The chemical problem at this site is to cover a hydrophobic patch of leucine, valine and proline while satisfying the aspartates and exposed backbone groups in the loops beside it. The target is a bacterial EthD domain-containing protein, and the binder is a nanobody. All structures and binding effects here are computed, and none has been measured.

Target sequence: MRRRSFWIARIGVCEPAELDRFWLQHYCPEVIAVEASRYPSTQGIAATLGDQSEVLPVPIPLDCTDGFNEAYFGRPEMLLNPEARRACSAWAFVDDAAIQRFENDLSRDIKFGRWDERFGHFRTEPLFLGSLKLIVGR

Starting nanobody: EVQLVESGGGVVQPGRSLRLSCAASGFTFSDYAMHWVRQAPGKGLEWIGNINPEGTANYNPSLKSLVTISRDDSTNTLYLQMNSLRAEDTAIYYCARIIYEPGDPTYWGKGTLVTVSS

The predicted pose of the binder on its target:
């Protein structure tokens, strides 16, 4: 236990209440629900860290190399790759039938330009403010 | 054990440049994106930018012209170059390995203080 020094507890999480704002919700609400069930709220975490905790939204770069769903906000084709999905552990809890539907719907919408009509602006957005937060306790 | 140790802070005059270092150990540094974050006195945290394993950096747009992030995988060292420092750049500067999975800890250094004072 430290008497006078700052102790900084740092936790990176996705805010579960914000996950359904991501375009993946339109194609696979199942995986979004799995992700949302796996994170405590940022407010709940901040409460356990103390009265001086802070929450920092962390921008996600378009070229993010970490394997999580929002990393692909401007690269929807990556989520059609099973290897990329395996790096996003929430997909392991989604039924094969839901994954097959997701693949069919997303690939069709990409092929016929419907994804780009709605979301194509993300392909050139350098930073995405999604659900990712850094929580710092003092 | 993962350790991140920032260094290179101190008192500098406005308009000068300063390079901060972050020594990493306990993990395969070359596999991970690394981040810089700062906190000015009495202010919230501010994300400065990151650098991917292959060396591509991304920046907070408000700081893009003032900072450069680089890495040296042979020495497991992350760098932050800051130019044209202003009083508002006074802050504690932290390096971080941010993890996006439940149960995997984010690692964060203890910070190095930069004071910009005339």
């Amino acid at each position: 236990m430290r008497r006078r020094s700052f102790w900084i507890a740092r936790i990176g999480v996705c805010e579960p209440a914000e996950l359904d704002r991501f375009w993946l919700q339109h194609y696979c609400p199942e995986v979004i629900a799995v992700e949302a069930s796996r994170y405590p709220s940022t407010q709940g975490i901040a409460a356990t860290l103390g009265d001086q905790s802070e929450v920092l939204p962390v921008p996600i770069p378009l070229d993010c190399t970490d394997g999580f769903n929002e990393a692909y906000f401007g690269r929807p084709e990556m989520l059609l790759n099973p290897e990329a999905r395996r790096a996003c552990s929430a997909w392991a809890f989604v039924d094969d039938a839901a994954i097959q539907r997701f693949e069919n719907d997303l690939s069709r919408d990409i092929k016929f330009g419907r994804w780009d009509e709605r979301f194509g602006h993300f392909r050139t957005e350098p930073l995405f403010l999604g659900s990712l937060k850094l929580i710092v306790g003092r | 054990e993962v350790q991140l140790v920032e260094s290179g802070g101190g008192v500098v005059q406005p308009g000068r440049s300063l390079r901060l270092s972050c020594a990493a150990s306990g993990f395969t540094f070359s596999d991970y994106a690394m981040h810089w974050v700062r906190q000015a006195p009495g202010k919230g945290l501010e994300w400065i930018g990151n650098i991917n394993p292959e060396g591509t950096a991304n920046y907070n747009p408000s700081l893009k012209s003032l900072v450069t992030i680089s890495r040296d995988d042979s020495t497991n060292t992350l760098y932050l170059q800051m130019n044209s420092l202003r009083a508002e750049d006074t802050a504690i500067y932290y390096c971080a390995r941010i993890i996006y999975e439940p149960g995997d800890p984010t690692y964060w250094g203890k910070g190095t203080l930069v004071t910009v004072s005339s």

Numbering is sequential along each chain and follows no antibody scheme. In the starting model, the nanobody's framework does much of the covering: V37, L45, W47 and W108 lie against a target surface that includes L56, P59, L127, L134 and V136. From CDR2, N52 and N58 hydrogen-bond to target D63, while Y100 in CDR3 meets target F68 and L132. Each mutant is built on the running best and compared with it.

T56→I is predicted to be very harmful. Binder T56, in CDR2, only grazes target D63, yet with isoleucine there the nanobody cannot be placed reliably. Trading a hydroxyl for hydrocarbon beside a carboxylate may be unfavorable, but such a light contact hardly explains so large an effect.

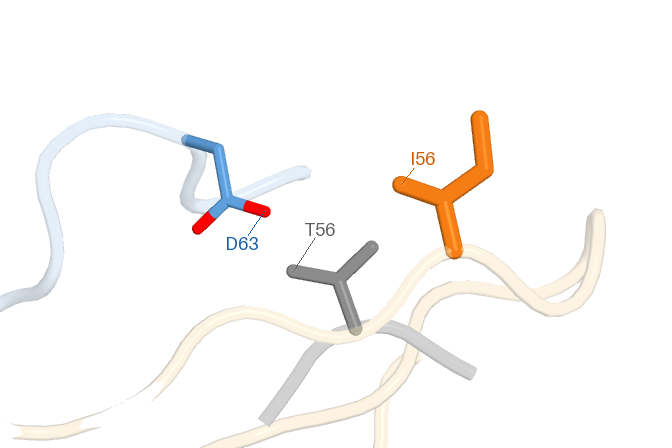
T56→I beside target D63, with the old side chain in gray, the new one in orange and target residues in blue. Each close-up shows one of several predicted models, with close polar atoms joined by dashes; the text follows the consensus of the predictions, so the two can differ.

The CDR3 replacement P105→E is predicted to be very helpful. Proline has no consistent target contact and glutamate merely brushes target A9, so the benefit looks indirect. The nanobody shifts, and its Y100 gains packing against target V58 and I60 and a hydrogen bond to the P59 backbone. In exchange, binder P53 leaves target T65, binder I98 leaves target V58, and binder E101 loses its hydrogen bond to target S89. Removing proline's ring may let the loop settle differently, though glutamate itself could also matter. This mutant becomes the running best.

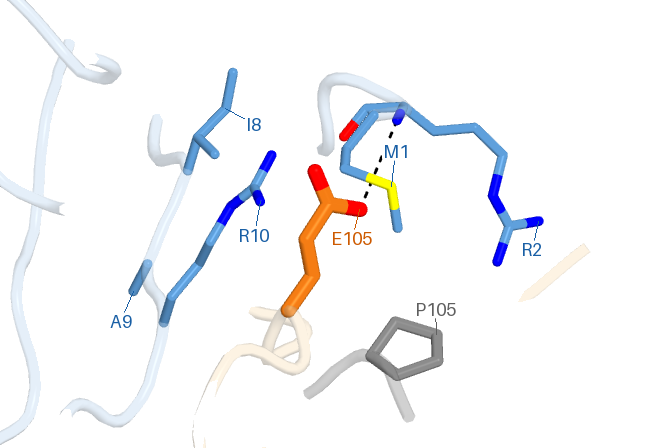
P105→E with target I8, A9 and R10.

For N58→F + Y59→D + E105→T, the predicted effect is harmful. In CDR2, N58 rests on target P61 and hydrogen-bonds to target D63. Phenylalanine touches both and reaches target P126 and L127, but its ring cannot make that bond. Binder position 59 skims target L127 either way, and position 105 trades a faint contact with target A9 for one with S5. Elsewhere, packing on target V13 and A9 is lost. The extra hydrophobic contact may not repay the missing hydrogen bond, but no single replacement can be blamed.

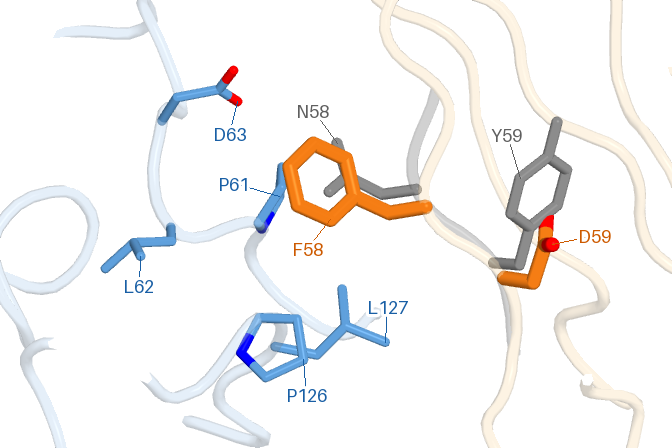
N58→F + Y59→D with target P61, D63, P126 and L127.

T56→K + Y100→R + P102→W comes out as very harmful in the prediction. In the running best, binder Y100 nestles among target V58, I60, C64, D66, F68 and L132, while binder P102 lies against target V13 and Y39. The mutant has no dependable docked arrangement. Positive charges might seem suited to target D63 and D66, but arginine would enter largely nonpolar surroundings, and tryptophan needs much more room than proline. Any of the three could be responsible.

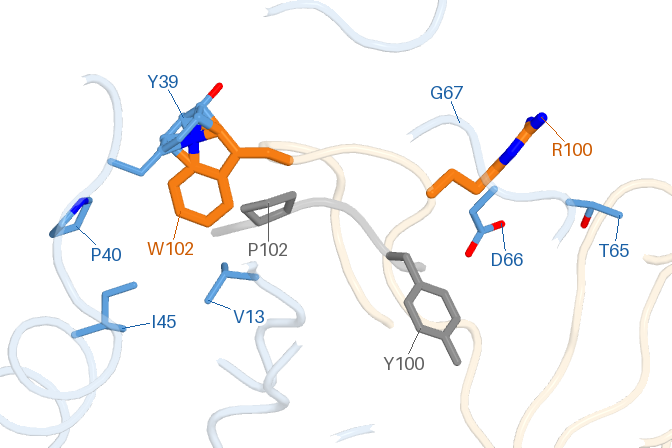
Y100→R + P102→W with target V13, Y39, T65 and D66.

Y100→L + D104→G + E105→P is predicted to be strongly harmful. Leucine keeps contact with target V58, C64, F68 and L132, and its backbone still bonds to target D66, but the I60 packing and the bond to P59 disappear. Binder position 104 loses its main-chain hydrogen bond with target I11, and neither the glycine nor the restored proline holds a steady contact. New interactions, from binder E101 and P102 to target F68 and from binder G103 to the target G12 backbone, evidently do not compensate.

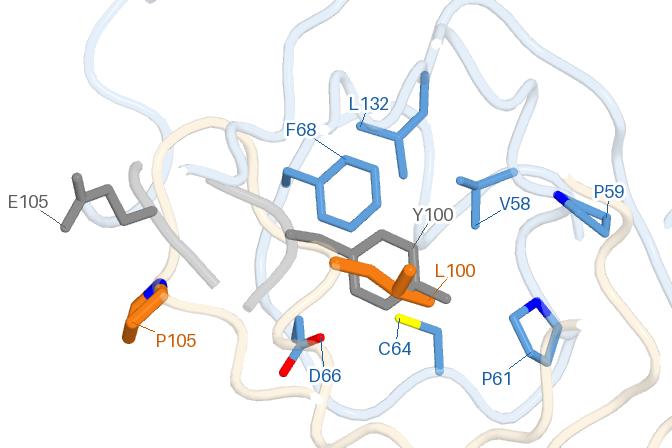
Y100→L + E105→P with target V58, P59, C64, D66, F68 and L132.

Made alone on this running best, Y100→L is predicted to be very harmful. Tyrosine offers broad packing and a hydrogen bond to the target P59 backbone, whereas the leucine mutant yields no trustworthy placement whose contacts could be compared. A reasonable inference is that this particular version of CDR3 depends on the larger aromatic side chain to seat itself.

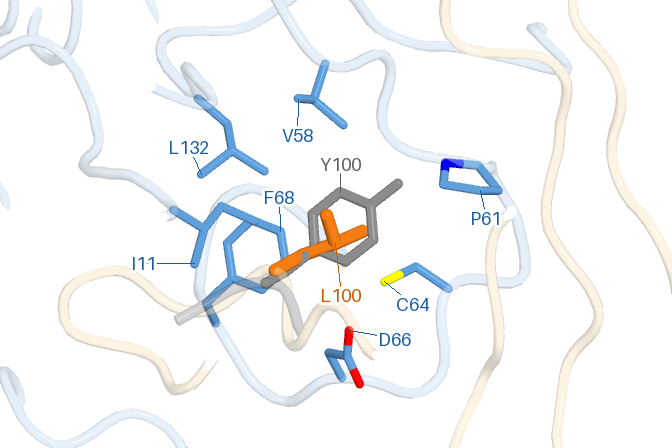
Y100→L among target I11, V58, C64, F68 and L132.

The prediction for I99→P + E105→R + T106→S is very harmful. Beforehand, binder I99 and E105 touch the target only lightly, while T106 hydrogen-bonds to the backbone of target A9 and leans on L134. Afterward, no binding mode is convincing. Proline restricts the backbone, arginine reverses a charge and serine removes a methyl group, and their effects cannot be separated here.

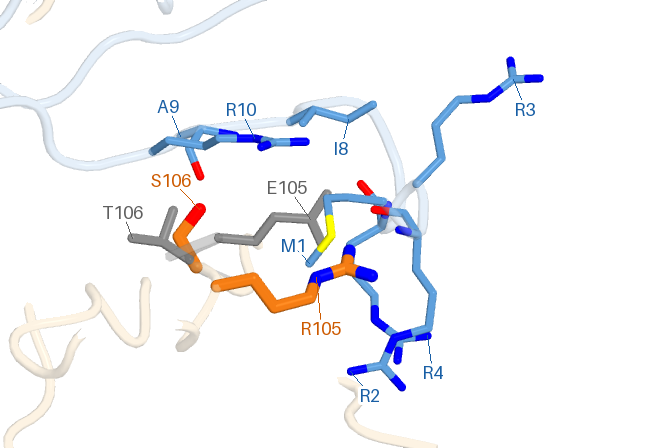
T106→S + E105→R, laid onto the earlier design's pose, with target R2, R3, R4, A9 and R10.

T106→S by itself is predicted to be very harmful. Although serine keeps a hydroxyl, the hydrogen bonds to target A9 vanish, leaving glancing contacts with target R10, G12 and L134. The nanobody moves, and its W108 also comes away from target A9. With these neighbors in the loop, threonine's branched side chain may help hold the backbone against the target.

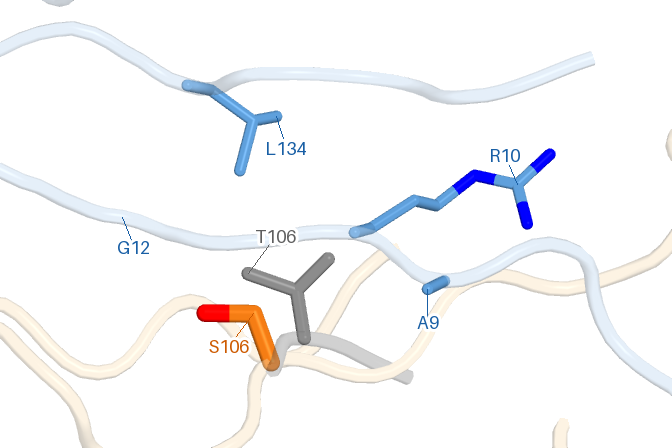
T106→S with target A9, R10, G12 and L134.

Together, I99→Q + D104→S + T106→S are predicted to be helpful. The contacts do not explain why. Binder Q99 just reaches target D66, S104 gives up the main-chain bond to target I11, and S106 only brushes target A9 and L134. Since T106→S alone is harmful in the model, one or both of the other replacements apparently change what the loop tolerates. All three are carried forward, with E105, in the new running best.

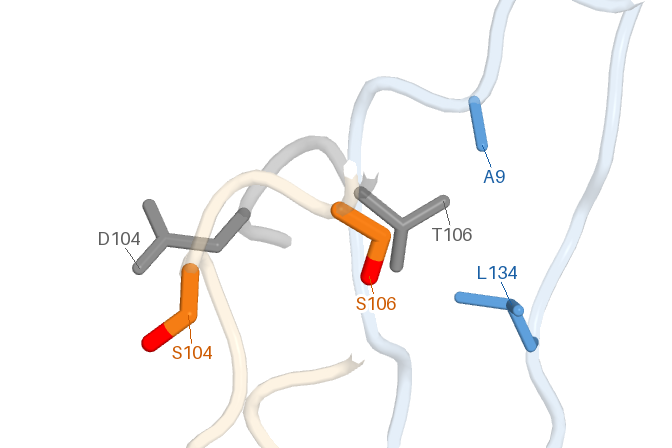
T106→S + D104→S with target A9 and L134.

T56→R + Q99→N + S106→L has a very harmful predicted effect. The outgoing binder residues make only marginal contacts: T56 with target D63, Q99 with target D66, and S106 with target A9 and L134. The mutant cannot be docked with confidence. Added bulk at position 56 or 106 might be hard to accommodate, but the cause is unresolved.

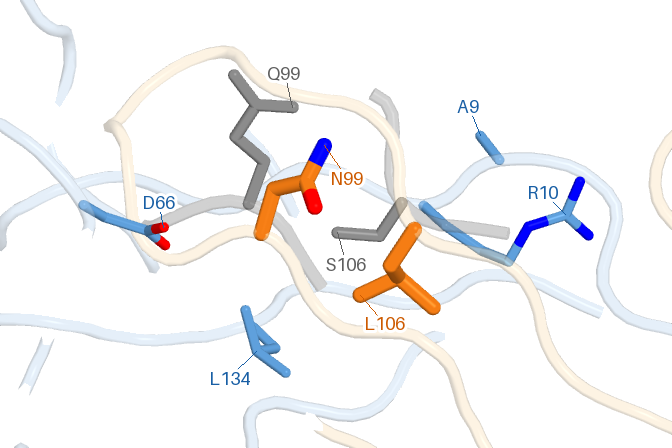
S106→L + Q99→N with target A9, R10, D66 and L134.

N52→D + G103→E + S106→D is predicted to be severely harmful. Binder N52 hydrogen-bonds to both the side chain and the backbone of target D63 and rests against T65, while binder G103 and S106 sit lightly on the surface. No reliable complex emerges for the mutant. Aspartate at 52 would replace a hydrogen-bond donor with a negative charge facing another, a plausible liability, though the other new acids may contribute.

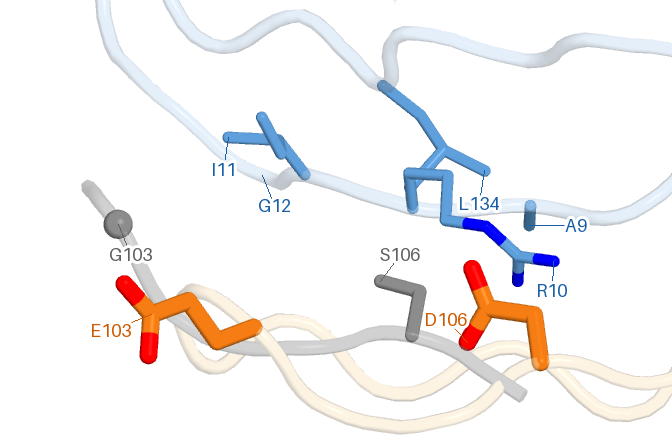
S106→D + G103→E with target A9, R10, I11, G12 and L134.

Reversing a CDR3 charge with E101→K is predicted to be very harmful. Glutamate only skims target G67 and S89, whereas lysine lies against target D66, bonds to it through its own backbone, and hydrogen-bonds to the target A87 backbone. Binder Y100 and P102 gain packing too. However, binder N52 loses its hold on target T65 and the D63 backbone, and Y100 loses its bond to target P59. The local gains seem to come at the expense of the fit elsewhere.

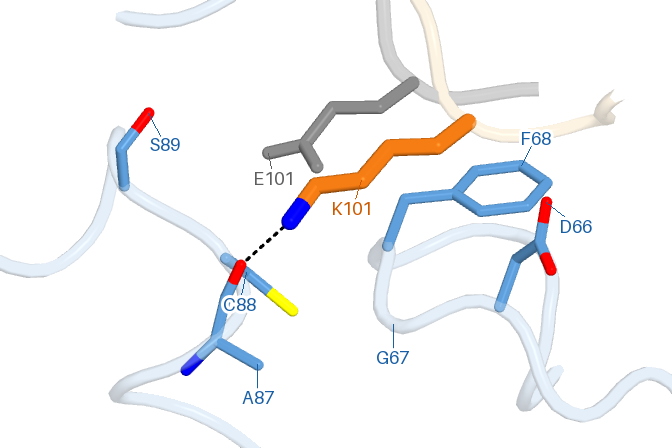
E101→K with target D66, G67, A87 and S89.

On the running best that now carries Q99, S104 and S106, Y100→L is predicted to be harmless, with essentially no change. Leucine retains target V58 and F68 and the backbone bond to target D66, but sheds tyrosine's other contacts. Binder P102 picks up target F68, which may offset some of the loss. The same replacement is very harmful in the earlier background, so the need for tyrosine appears to depend on the surrounding loop. With no gain, Y100 stays.

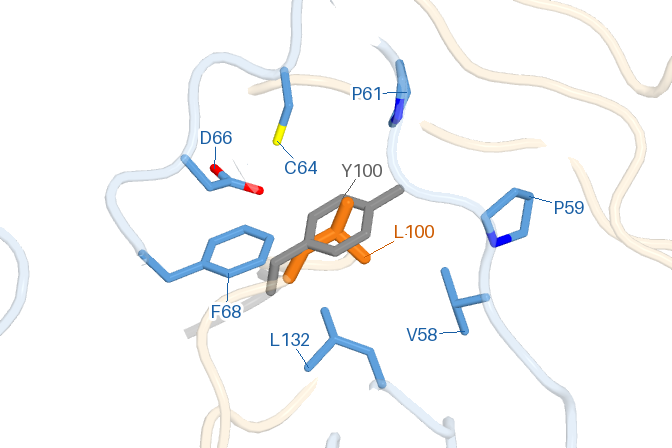
Y100→L with target V58, P59, D66, F68 and L132.

A harmful effect is predicted for E101→N. Asparagine turns glutamate's light contacts with target G67 and S89 into a hydrogen bond to the G67 backbone, so the contacts alone do not account for the decline. Both lysine and asparagine remove this position's negative charge, which suggests that the charge may be useful even without a close partner.

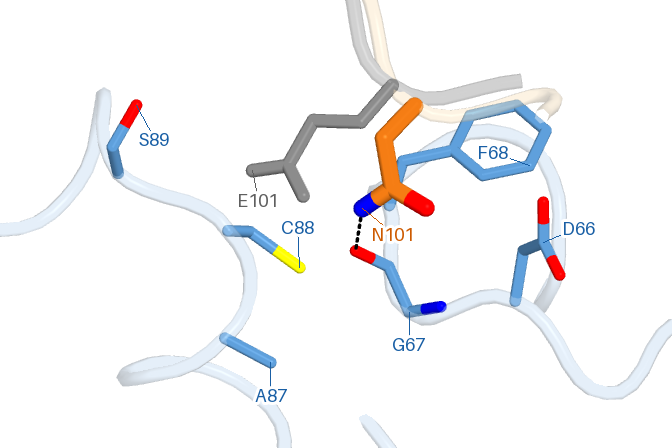
E101→N with target G67, F68, A87 and S89.

In CDR2, N52→R is predicted to be very harmful. Arginine might look like a natural partner for target D63, but it makes only slight contact with D63 and T65, where asparagine fits closely. The nanobody shifts, its N58 loses target P61 and D63, and its Y100 loses the bond to target P59, despite new CDR3 packing on target P61, D66 and F68. This spot probably needs a short, well-aimed hydrogen-bonding group more than an opposite charge.

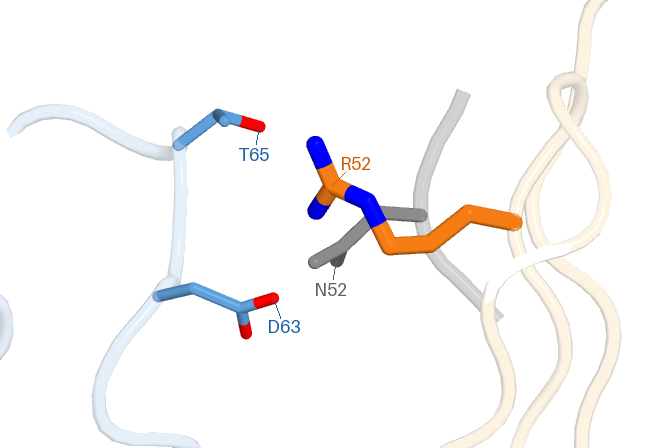
N52→R with target D63 and T65.

The best design overall carries I99→Q + D104→S + P105→E + T106→S. It is predicted to bind far better than the start, with moderate confidence in the modelled interface.

Final nanobody: EVQLVESGGGVVQPGRSLRLSCAASGFTFSDYAMHWVRQAPGKGLEWIGNINPEGTANYNPSLKSLVTISRDDSTNTLYLQMNSLRAEDTAIYYCARIQYEPGSESYWGKGTLVTVSS

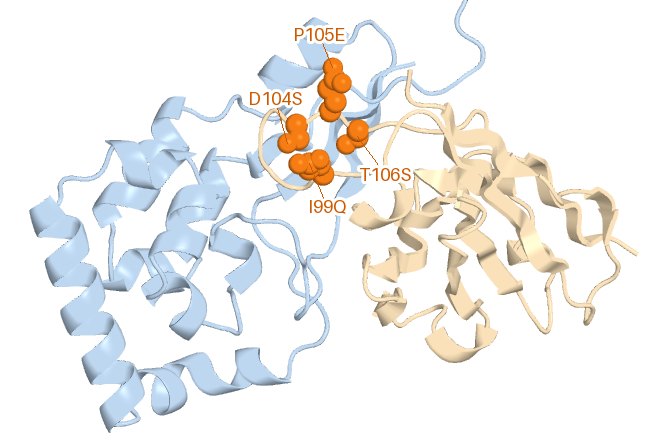
The whole final complex, with the target in pale blue, the binder in pale orange and the side chains that differ from the start as orange spheres.

The predictions favor a binder that covers the target's hydrophobic patch with nonpolar framework residues, here V37, L45, W47 and W108. At the rim, binder Q39 hydrogen-bonds to target E54 and R138, and binder Y94 and K110 meet target W7 and F6. None of these framework positions is varied, so their roles rest on the modelled contacts. In CDR2, the preference is for short, neutral amides at 52 and 58 facing target D63, with threonine kept at 56.

In CDR3, the predictions favor a hydrophobic side chain at 100 against target V58 and F68, with tyrosine the safer choice because leucine is tolerated in only one background. They also favor glutamate at 101 and 105, and serine at 106 only alongside Q99 and S104. They argue against proline at 105, arginine at 52 and lysine at 101, so adding positive charge near the target's aspartates is no shortcut. Above all, they favor judging CDR3 as a whole, since a replacement's effect can change with its neighbors and extra contacts need not improve predicted binding.